# Reading mutants of a minibinder against a DUF2795 domain-containing protein

Target, the DUF2795 domain-containing protein from Paraburkholderia unamae: MPASSIPEEPIDLQFSDVLREVRWPANKDELVDAARTAGASNEVLGILDGMPEQDYPNVDSVTRLIGSNYGPGIGA

Starting design, a minibinder of 77 residues: SNYPGLSEEDKTAVHMNAGPNKYEIREILEEDPGVDVEALLREAREDYRRRQGVDSEEILDYAYDLVRERVEEVLAQ

All structures here are computed, and each effect on binding is judged from a modelled complex and how favourable its interface looks, not from an experiment, so whether any design really binds is unknown.

## 1. Alanine in place of Glu24

Glu24 sits on the binder's helix 2. What happens to the starting design when its charged side chain is cut back to a methyl group?

Result: predicted binding is strongly reduced, so the starting design remains the running best. Glu24 has only marginal contact with the target's Asn42 and Glu43, and Ala24 has no lasting contact at all. Binder Met16 also loses its packing on the target's Gly50. These small changes do not fully explain so large a drop.

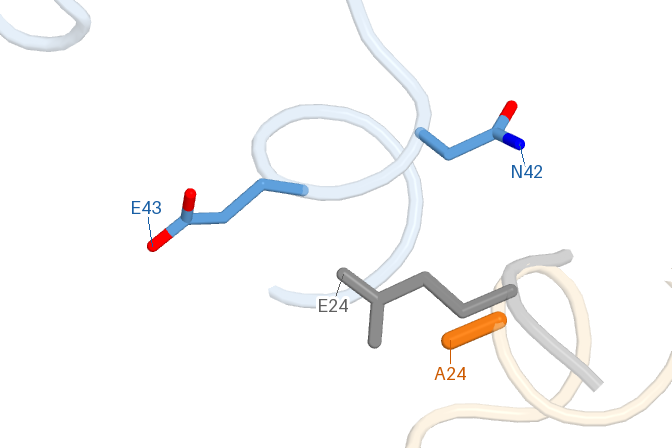
Alanine in place of the binder's Glu24, near the target's Asn42 and Glu43; the old side chain is gray, the new one orange and the target's residues blue. Here and below, any dashes link polar atoms that lie close in one sampled model; a bond that most other predictions lack is treated as absent in the text.

## 2. Leucine in place of Met16, serine in place of Asn17

These neighbours lie on helix 1. Can a branched side chain and a shorter polar one take over their roles?

Result: predicted binding is strongly reduced, and the running best does not change. Met16 packs on the target's Gly50, Met51, Leu65, Ile66 and Asn69; Leu16 gives up Ile66 and picks up Ile47. Asn17 hydrogen-bonds to the backbone of the target's Asn69 and packs on Asn69 and Tyr70. Ser17 keeps the hydrogen bond but not the packing, probably because it is smaller. The two mutations came together, so their shares cannot be separated.

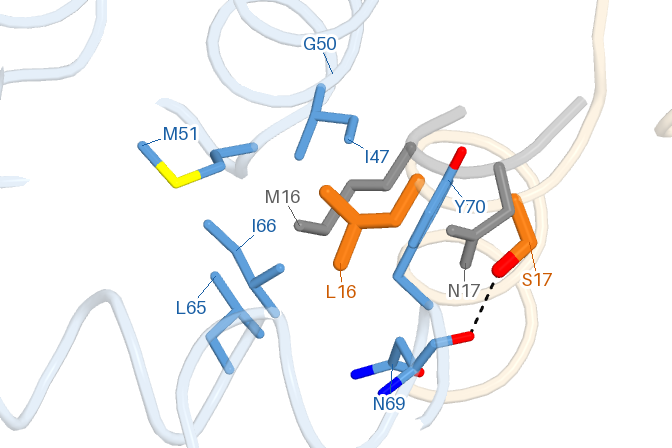
Leucine in place of the binder's Met16 and serine in place of its Asn17, with the target's Ile47, Gly50, Met51, Leu65, Ile66, Asn69 and Tyr70.

## 3. Threonine in place of Glu31

Glu31 is further along helix 2. Does exchanging its charge for a small, neutral side chain matter?

Result: predicted binding is essentially unchanged, and the mutation is not carried forward. Neither Glu31 nor Thr31 holds a steady contact with the target. That fits a position that contributes little to the interface directly.

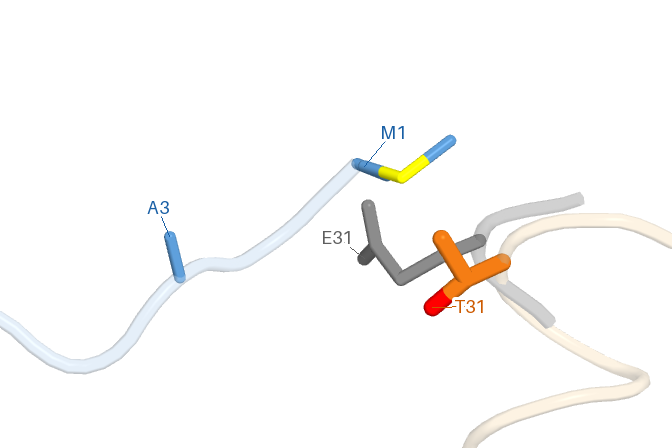
Threonine in place of the binder's Glu31, with the target's Met1 and Ala3.

## 4. Leucine in place of Asn17

Here Asn17 on helix 1 changes alone, from a polar side chain to a greasy one of similar size. Is its polarity essential?

Result: there is next to no change in predicted binding, and the starting design is kept. Asn17 combines a hydrogen bond to the backbone of the target's Asn69 with packing on Asn69 and Tyr70. Leu17 loses the hydrogen bond but still packs on both residues. The retained packing may offset the lost polar contact.

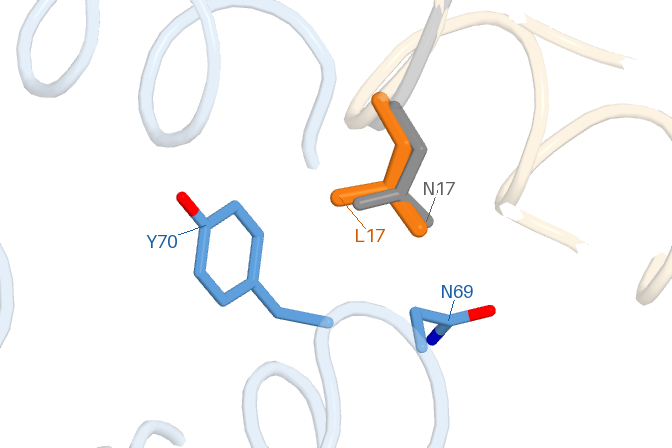
Leucine in place of the binder's Asn17, with the target's Asn69 and Tyr70.

## 5. Leucine in place of Lys11, methionine in place of Gln52

Lys11 is on helix 1 and Gln52 on helix 3. What do two more hydrophobic side chains do for the design?

Result: predicted binding is improved, and both mutations are carried forward in a new running best. Position 11 has no steady target contact before or after. Gln52 only grazes the target's Asn69, whereas Met52 packs on Gly71 and Pro72. Elsewhere, binder Thr12 now packs on the target's Asn69, and Asn17 adds a hydrogen bond to the backbone of Gly71, while Met16 loses its packing on Asn69. The contacts point towards Met52, whose nonpolar side chain suits proline, but no mutant separates the pair.

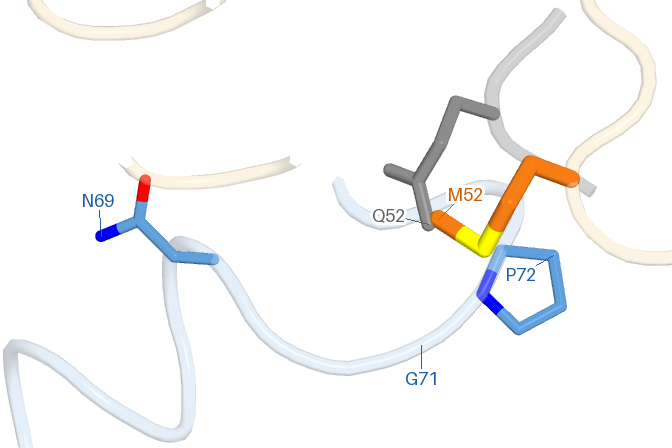
Methionine in place of the binder's Gln52, with the target's Asn69, Gly71 and Pro72.

## 6. Aspartate in place of Thr12

Thr12 is on helix 1. Can it be swapped for a charged residue of roughly similar size?

Result: predicted binding is strongly reduced; the running best stands. Thr12 packs on the target's Pro52 and Asn69, but Asp12 keeps only Pro52. Binder Ala13 gains packing on Asn69, yet Asn17 loses its hydrogen bond to the backbone of Gly71, and Met52 loses both Gly71 and Pro72. The likely cause is this wider loss of contact, not a change at one residue.

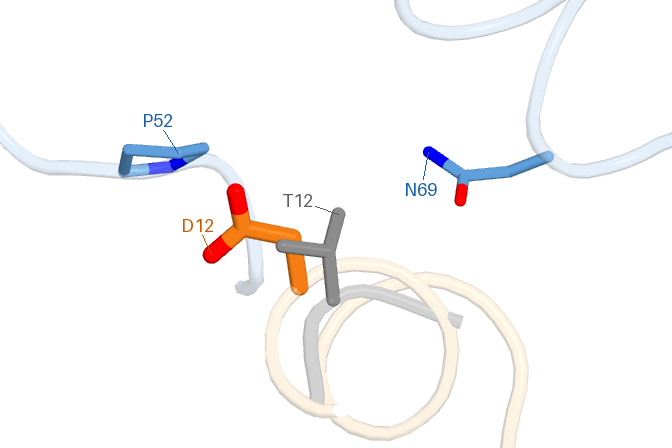
Aspartate in place of the binder's Thr12, with the target's Pro52 and Asn69.

## 7. Lysine in place of Thr12, leucine in place of Asn17

Both positions are on helix 1. How does the running best respond to a long, positive side chain at one and a hydrophobic one at the other?

Result: a large reduction in predicted binding follows, and neither mutation is kept. Lys12 still packs on the target's Pro52 but no longer on Asn69. Leu17 packs on Asn69 and Tyr70 but gives up Asn17's hydrogen bonds to the backbone of Asn69 and Gly71. Binder His15 also loses Gly50, and Met52 loses Gly71 and Pro72. Leucine at 17 made little difference in the starting design, which casts suspicion on Lys12 without proving it.

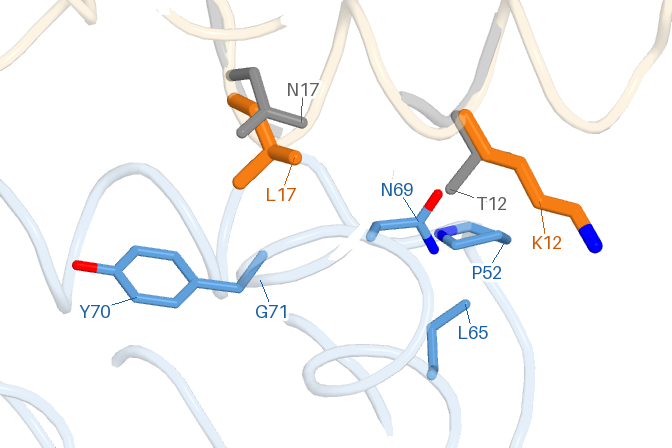
Lysine in place of the binder's Thr12 and leucine in place of its Asn17, with the target's Pro52, Leu65, Asn69, Tyr70 and Gly71.

## 8. Lysine in place of Glu24, arginine in place of Glu27

Two negative charges on helix 2 become positive. Does the interface tolerate the reversal?

Result: predicted binding is strongly reduced, leaving the running best as it was. In that design Glu24 makes slight contact with the target's Asn42 and Glu43, and Glu27 hydrogen-bonds to Asn42. The model does not place this mutant reliably on the target, so its new contacts cannot be read. Losing the Glu27 hydrogen bond may contribute, but the two effects remain entangled.

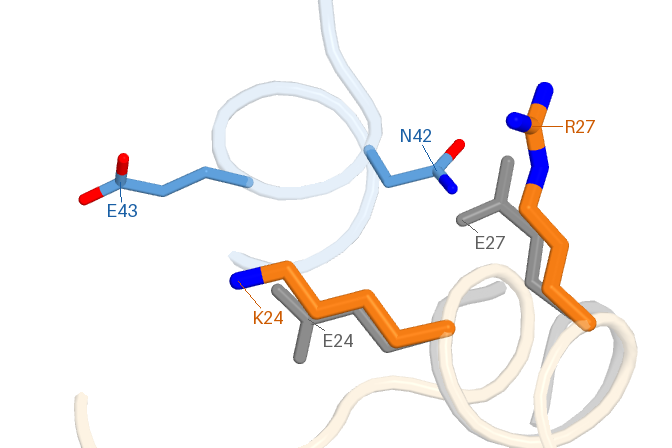
Lysine in place of the binder's Glu24 and arginine in place of its Glu27, laid onto the earlier design's pose, with the target's Asn42 and Glu43.

## 9. Threonine in place of Asn21, proline in place of Arg51

Asn21 is in a loop and Arg51 on helix 3. What follows when both are replaced?

Result: predicted binding falls sharply, and the running best is retained. Asn21 hydrogen-bonds to the backbone of the target's Asn42 and packs on Gly46; Arg51 has only faint contact with Pro72. No trustworthy placement emerges for the mutant. Proline often disrupts helices, so Pro51 may be harmful through the fold, but the change at Asn21 could matter as well.

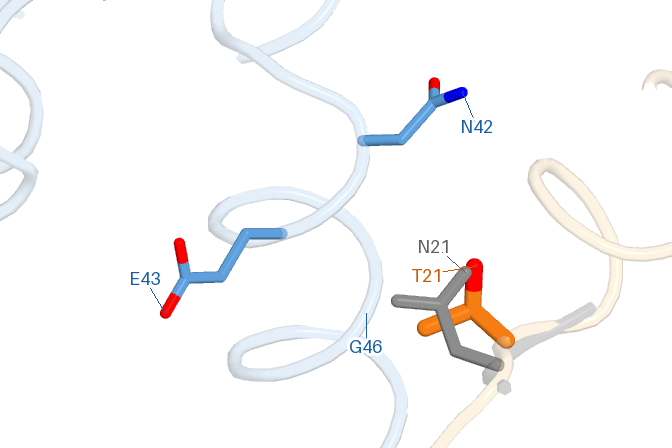
Threonine in place of the binder's Asn21, laid onto the earlier design's pose, with the target's Asn42, Glu43 and Gly46.

## 10. Leucine in place of Glu27

This mutant changes Glu27, on helix 2, alone. Could a hydrophobic side chain serve here?

Result: predicted binding is strongly reduced, so Glu27 stays. It hydrogen-bonds to the target's Asn42; Leu27 has only a trace of contact there, as expected of a side chain that cannot hydrogen-bond. Contacts also disappear elsewhere: Thr12 no longer packs on Asn69, and Asn17 loses its hydrogen bond to the backbone of Asn69 and its packing on Tyr70.

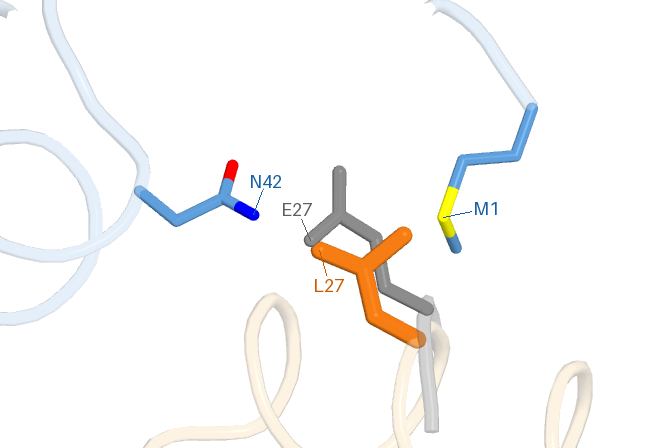
Leucine in place of the binder's Glu27, with the target's Met1 and Asn42.

## 11. Alanine in place of Thr12

Helix 1 again: is a small, uncharged residue enough at position 12?

Result: predicted binding is strongly reduced, and Thr12 is kept. Ala12 packs on the target's Pro52 but, perhaps because it is smaller, not on Asn69. Binder Tyr23 gains a hydrogen bond to Arg36, while Asn17 loses its bond to the backbone of Gly71 and Met52 loses Gly71 and Pro72. Since alanine is neutral, added charge cannot be the only problem at this position.

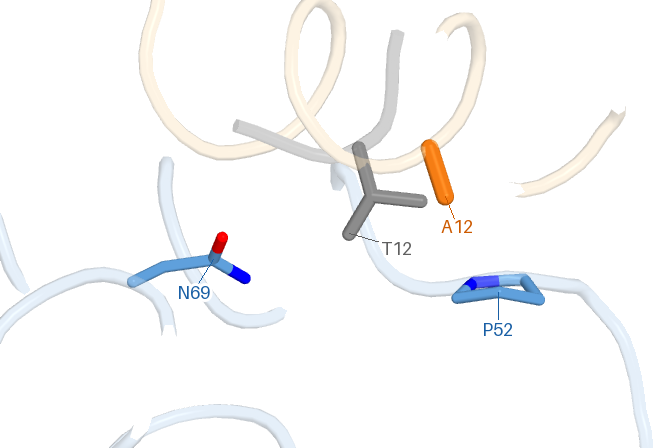
Alanine in place of the binder's Thr12, with the target's Pro52 and Asn69.

## 12. Glutamine in place of Glu27

Glutamine nearly matches glutamate in size and stays polar, but has no charge. Is that close enough on helix 2?

Result: predicted binding is reduced, though less severely than with leucine, and the running best holds. Gln27 preserves the hydrogen bond to the target's Asn42. However, Thr12 loses Asn69, and Asn17 exchanges its packing on Tyr70 for packing on Asn69 and loses its bond to the backbone of Gly71. Binder Arg26 also comes near the target's Arg36, a pairing of like charges that may be unfavourable.

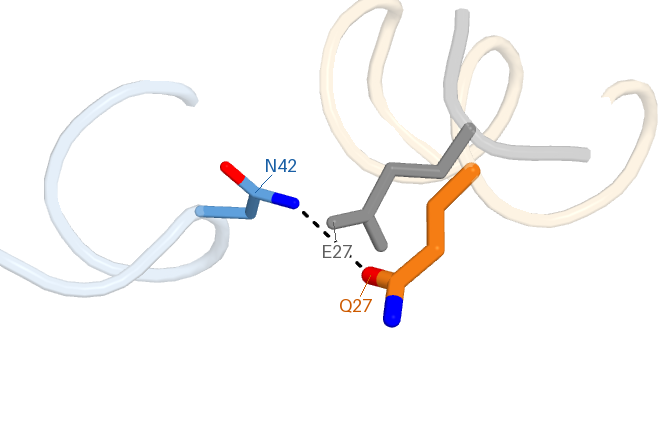
Glutamine in place of the binder's Glu27, with the target's Asn42.

## 13. Lysine in place of Gly19

Gly19 lies in a loop and has no side chain to offer. What does a long, positive one do there?

Result: predicted binding is improved, and Lys19 is carried forward in a new running best. Gly19 has no steady target contact; Lys19 forms a salt bridge with the target's Glu43 and a hydrogen bond to Tyr70. Opposite charges plausibly account for the gain, which appears even though binder Arg26 now sits near the like-charged Arg36 of the target.

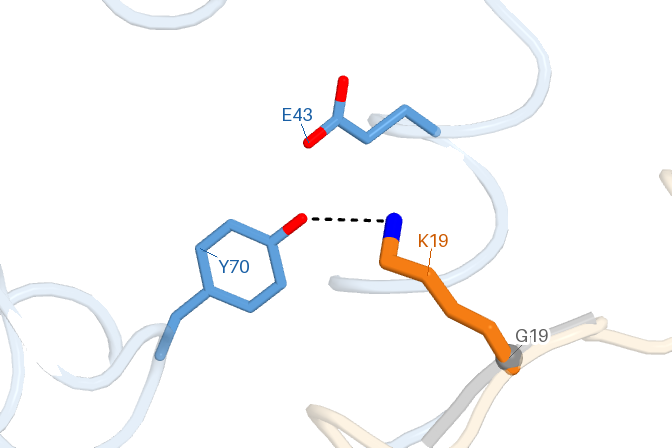
Lysine in place of the binder's Gly19, with the target's Glu43 and Tyr70.

## 14. Aspartate in place of Tyr23

Tyr23 is on helix 2. Can a small, negative side chain replace its large aromatic ring?

Result: predicted binding is strongly reduced, and the mutation is dropped. Tyr23 packs on the target's Asn42, Leu45, Gly46 and Asp49. The mutant has no dependable modelled pose, so its contacts are unknown. Aspartate is too small to replace that broad packing, and its charge probably sits poorly near Asp49.

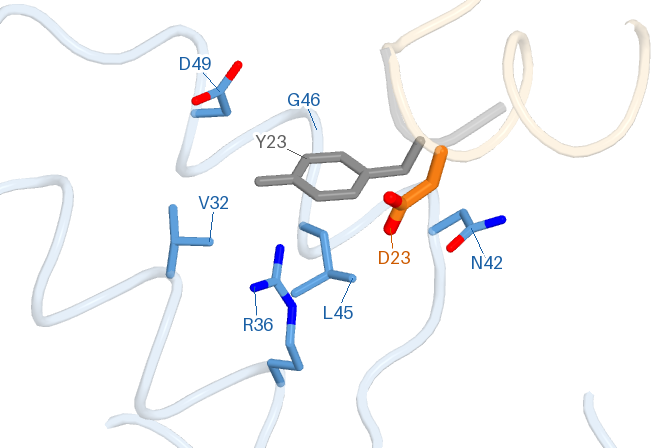
Aspartate in place of the binder's Tyr23, laid onto the earlier design's pose, with the target's Val32, Arg36, Asn42, Leu45, Gly46 and Asp49.

## 15. Glutamate in place of Lys22

This mutation reverses the charge at the next position back on helix 2. How much does the sign matter?

Result: a strong reduction in predicted binding is seen, and Lys22 remains. It forms a salt bridge with the target's Asp49. Glutamate would place a negative charge near another negative charge, a likely reason for the loss. The complex is not modelled with confidence, so no replacement contact can be described.

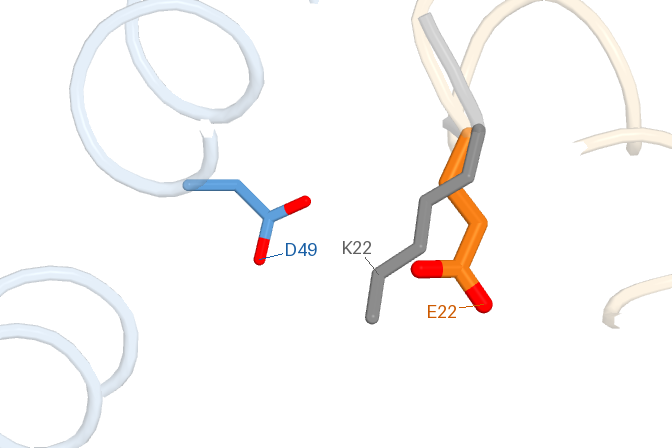
Glutamate in place of the binder's Lys22, laid onto the earlier design's pose, with the target's Asp49.

## 16. Histidine in place of Ala13

Ala13 is on helix 1. Does a larger, polar ring add anything?

Result: predicted binding is about the same, so the running best keeps Ala13. Alanine makes only light contact with the target's Asn69, whereas His13 both packs on it and hydrogen-bonds to it. These extra contacts bring no predicted gain, and the contact record does not show why.

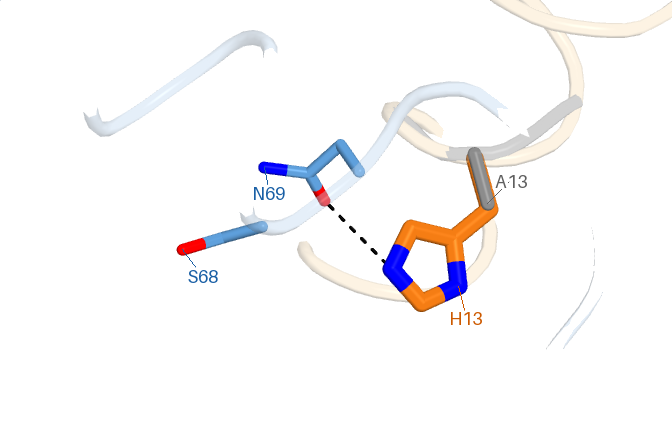
Histidine in place of the binder's Ala13, with the target's Ser68 and Asn69.

## 17. Glutamate in place of Lys19, isoleucine in place of Lys22

One lysine is in the loop, the other on helix 2. What happens when both positive charges go?

Result: predicted binding is strongly reduced, and both lysines stay. Lys19 has its salt bridge with the target's Glu43 and hydrogen bond to Tyr70; Lys22 has its salt bridge with Asp49. Glu19 would probably repel Glu43, and Ile22 cannot form a salt bridge. The mutant's pose is unreliable, and the two contributions cannot be told apart.

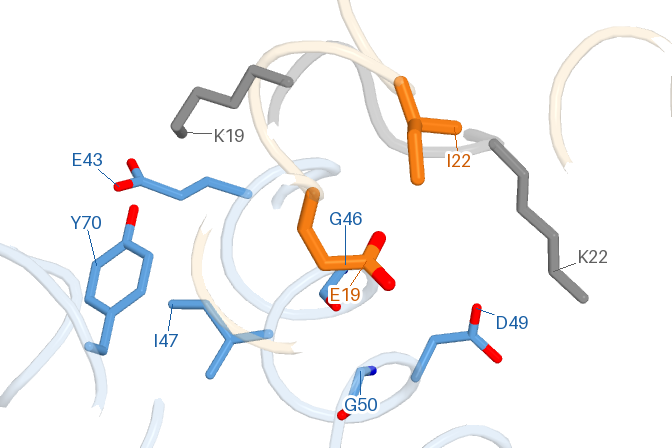
Glutamate in place of the binder's Lys19 and isoleucine in place of its Lys22, laid onto the earlier design's pose, with the target's Glu43, Gly46, Ile47, Asp49, Gly50 and Tyr70.

## 18. Glutamate in place of Thr12, methionine in place of Ala13

Two neighbours on helix 1 both grow, one gaining a charge. Can added bulk help here?

Result: predicted binding drops strongly, with the running best unaltered. Glu12 keeps the target's Pro52 but loses Asn69, on which Met13 now packs. Asn17 swaps its bond to the backbone of Asn69 for one to that residue's side chain, and loses Tyr70 and the backbone of Gly71. Met13's new contact evidently does not make up for the losses, though the mutations are not separated.

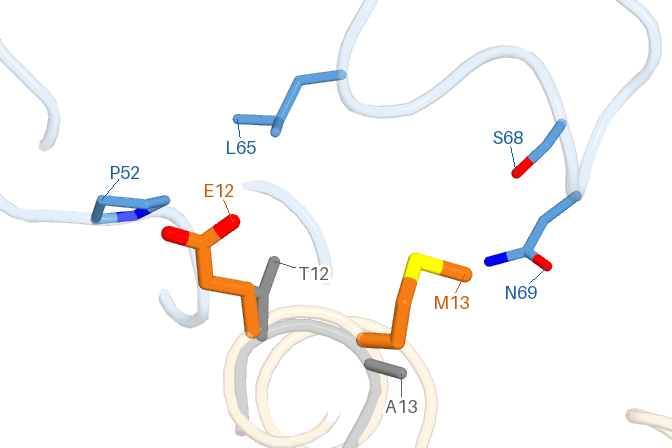
Glutamate in place of the binder's Thr12 and methionine in place of its Ala13, with the target's Pro52, Leu65, Ser68 and Asn69.

## 19. Arginine in place of His15, serine in place of Asn21

His15 is on helix 1, Asn21 in the loop. Do a longer, charged residue and a shorter polar one fit?

Result: predicted binding is reduced, and neither mutation is adopted. Arg15 still packs on the target's Gly50, as His15 does. Ser21 has only slight contact with Asn42 and Gly46, losing Asn21's hydrogen bond and packing, perhaps because it is shorter. Thr12 also loses Asn69, Asn17 the backbone of Gly71, and Lys19 its bond to Tyr70. Asn21 looks the more affected site, but the pair was changed together.

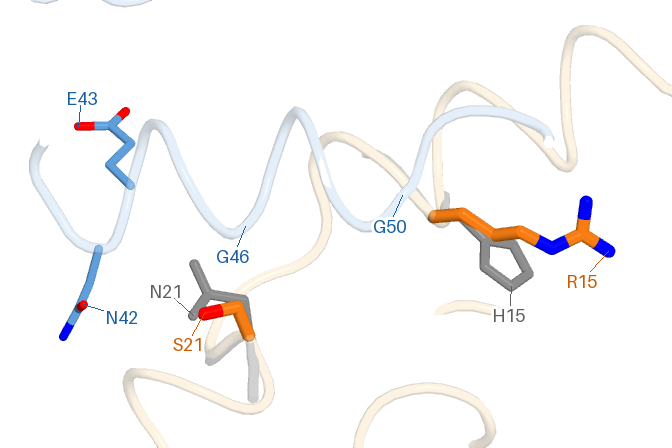
Arginine in place of the binder's His15 and serine in place of its Asn21, with the target's Asn42, Glu43, Gly46 and Gly50.

## The overall best and what this target wants

The overall best is the mutant from trial 13: the starting design with Leu11, Met52 and Lys19. Its predicted binding is strongly improved over the start.

Final design: SNYPGLSEEDLTAVHMNAKPNKYEIREILEEDPGVDVEALLREAREDYRRRMGVDSEEILDYAYDLVRERVEEVLAQ

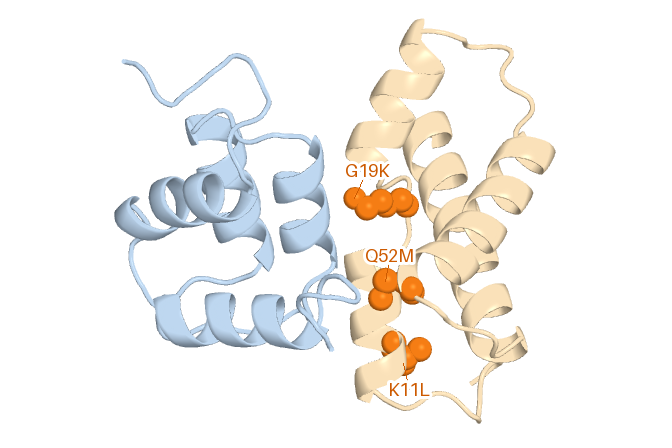
The whole final complex, with the target in pale blue, the binder in pale orange and the side chains that differ from the start as orange spheres.

The predictions favor positive charge facing the target's acidic residues: lysine at 19 for Glu43 and at 22 for Asp49. Avoid negative residues there; the evidence is clearest at 22, where glutamate was tested alone. Position 23 favors a broad aromatic residue, and aspartate is a poor substitute for tyrosine.

At position 27, glutamate is preferred. Glutamine keeps the hydrogen bond to Asn42 yet still loses ground, and leucine does worse. Glu24 is also best left alone, although its contacts do not explain why. Position 12 favors threonine, which reaches both Pro52 and Asn69; all four replacements tried lose Asn69, two of them alongside other mutations.

A hydrophobic residue at 52 suits Gly71 and Pro72, though methionine there was tested only together with Leu11. Asparagine at 21 appears useful for Asn42 and Gly46, but both of its replacements came with a second mutation. Position 17 tolerated leucine in the starting design, and methionine at 16 has not been tested alone. Finally, new contacts do not guarantee a gain: histidine at 13 adds two and changes almost nothing.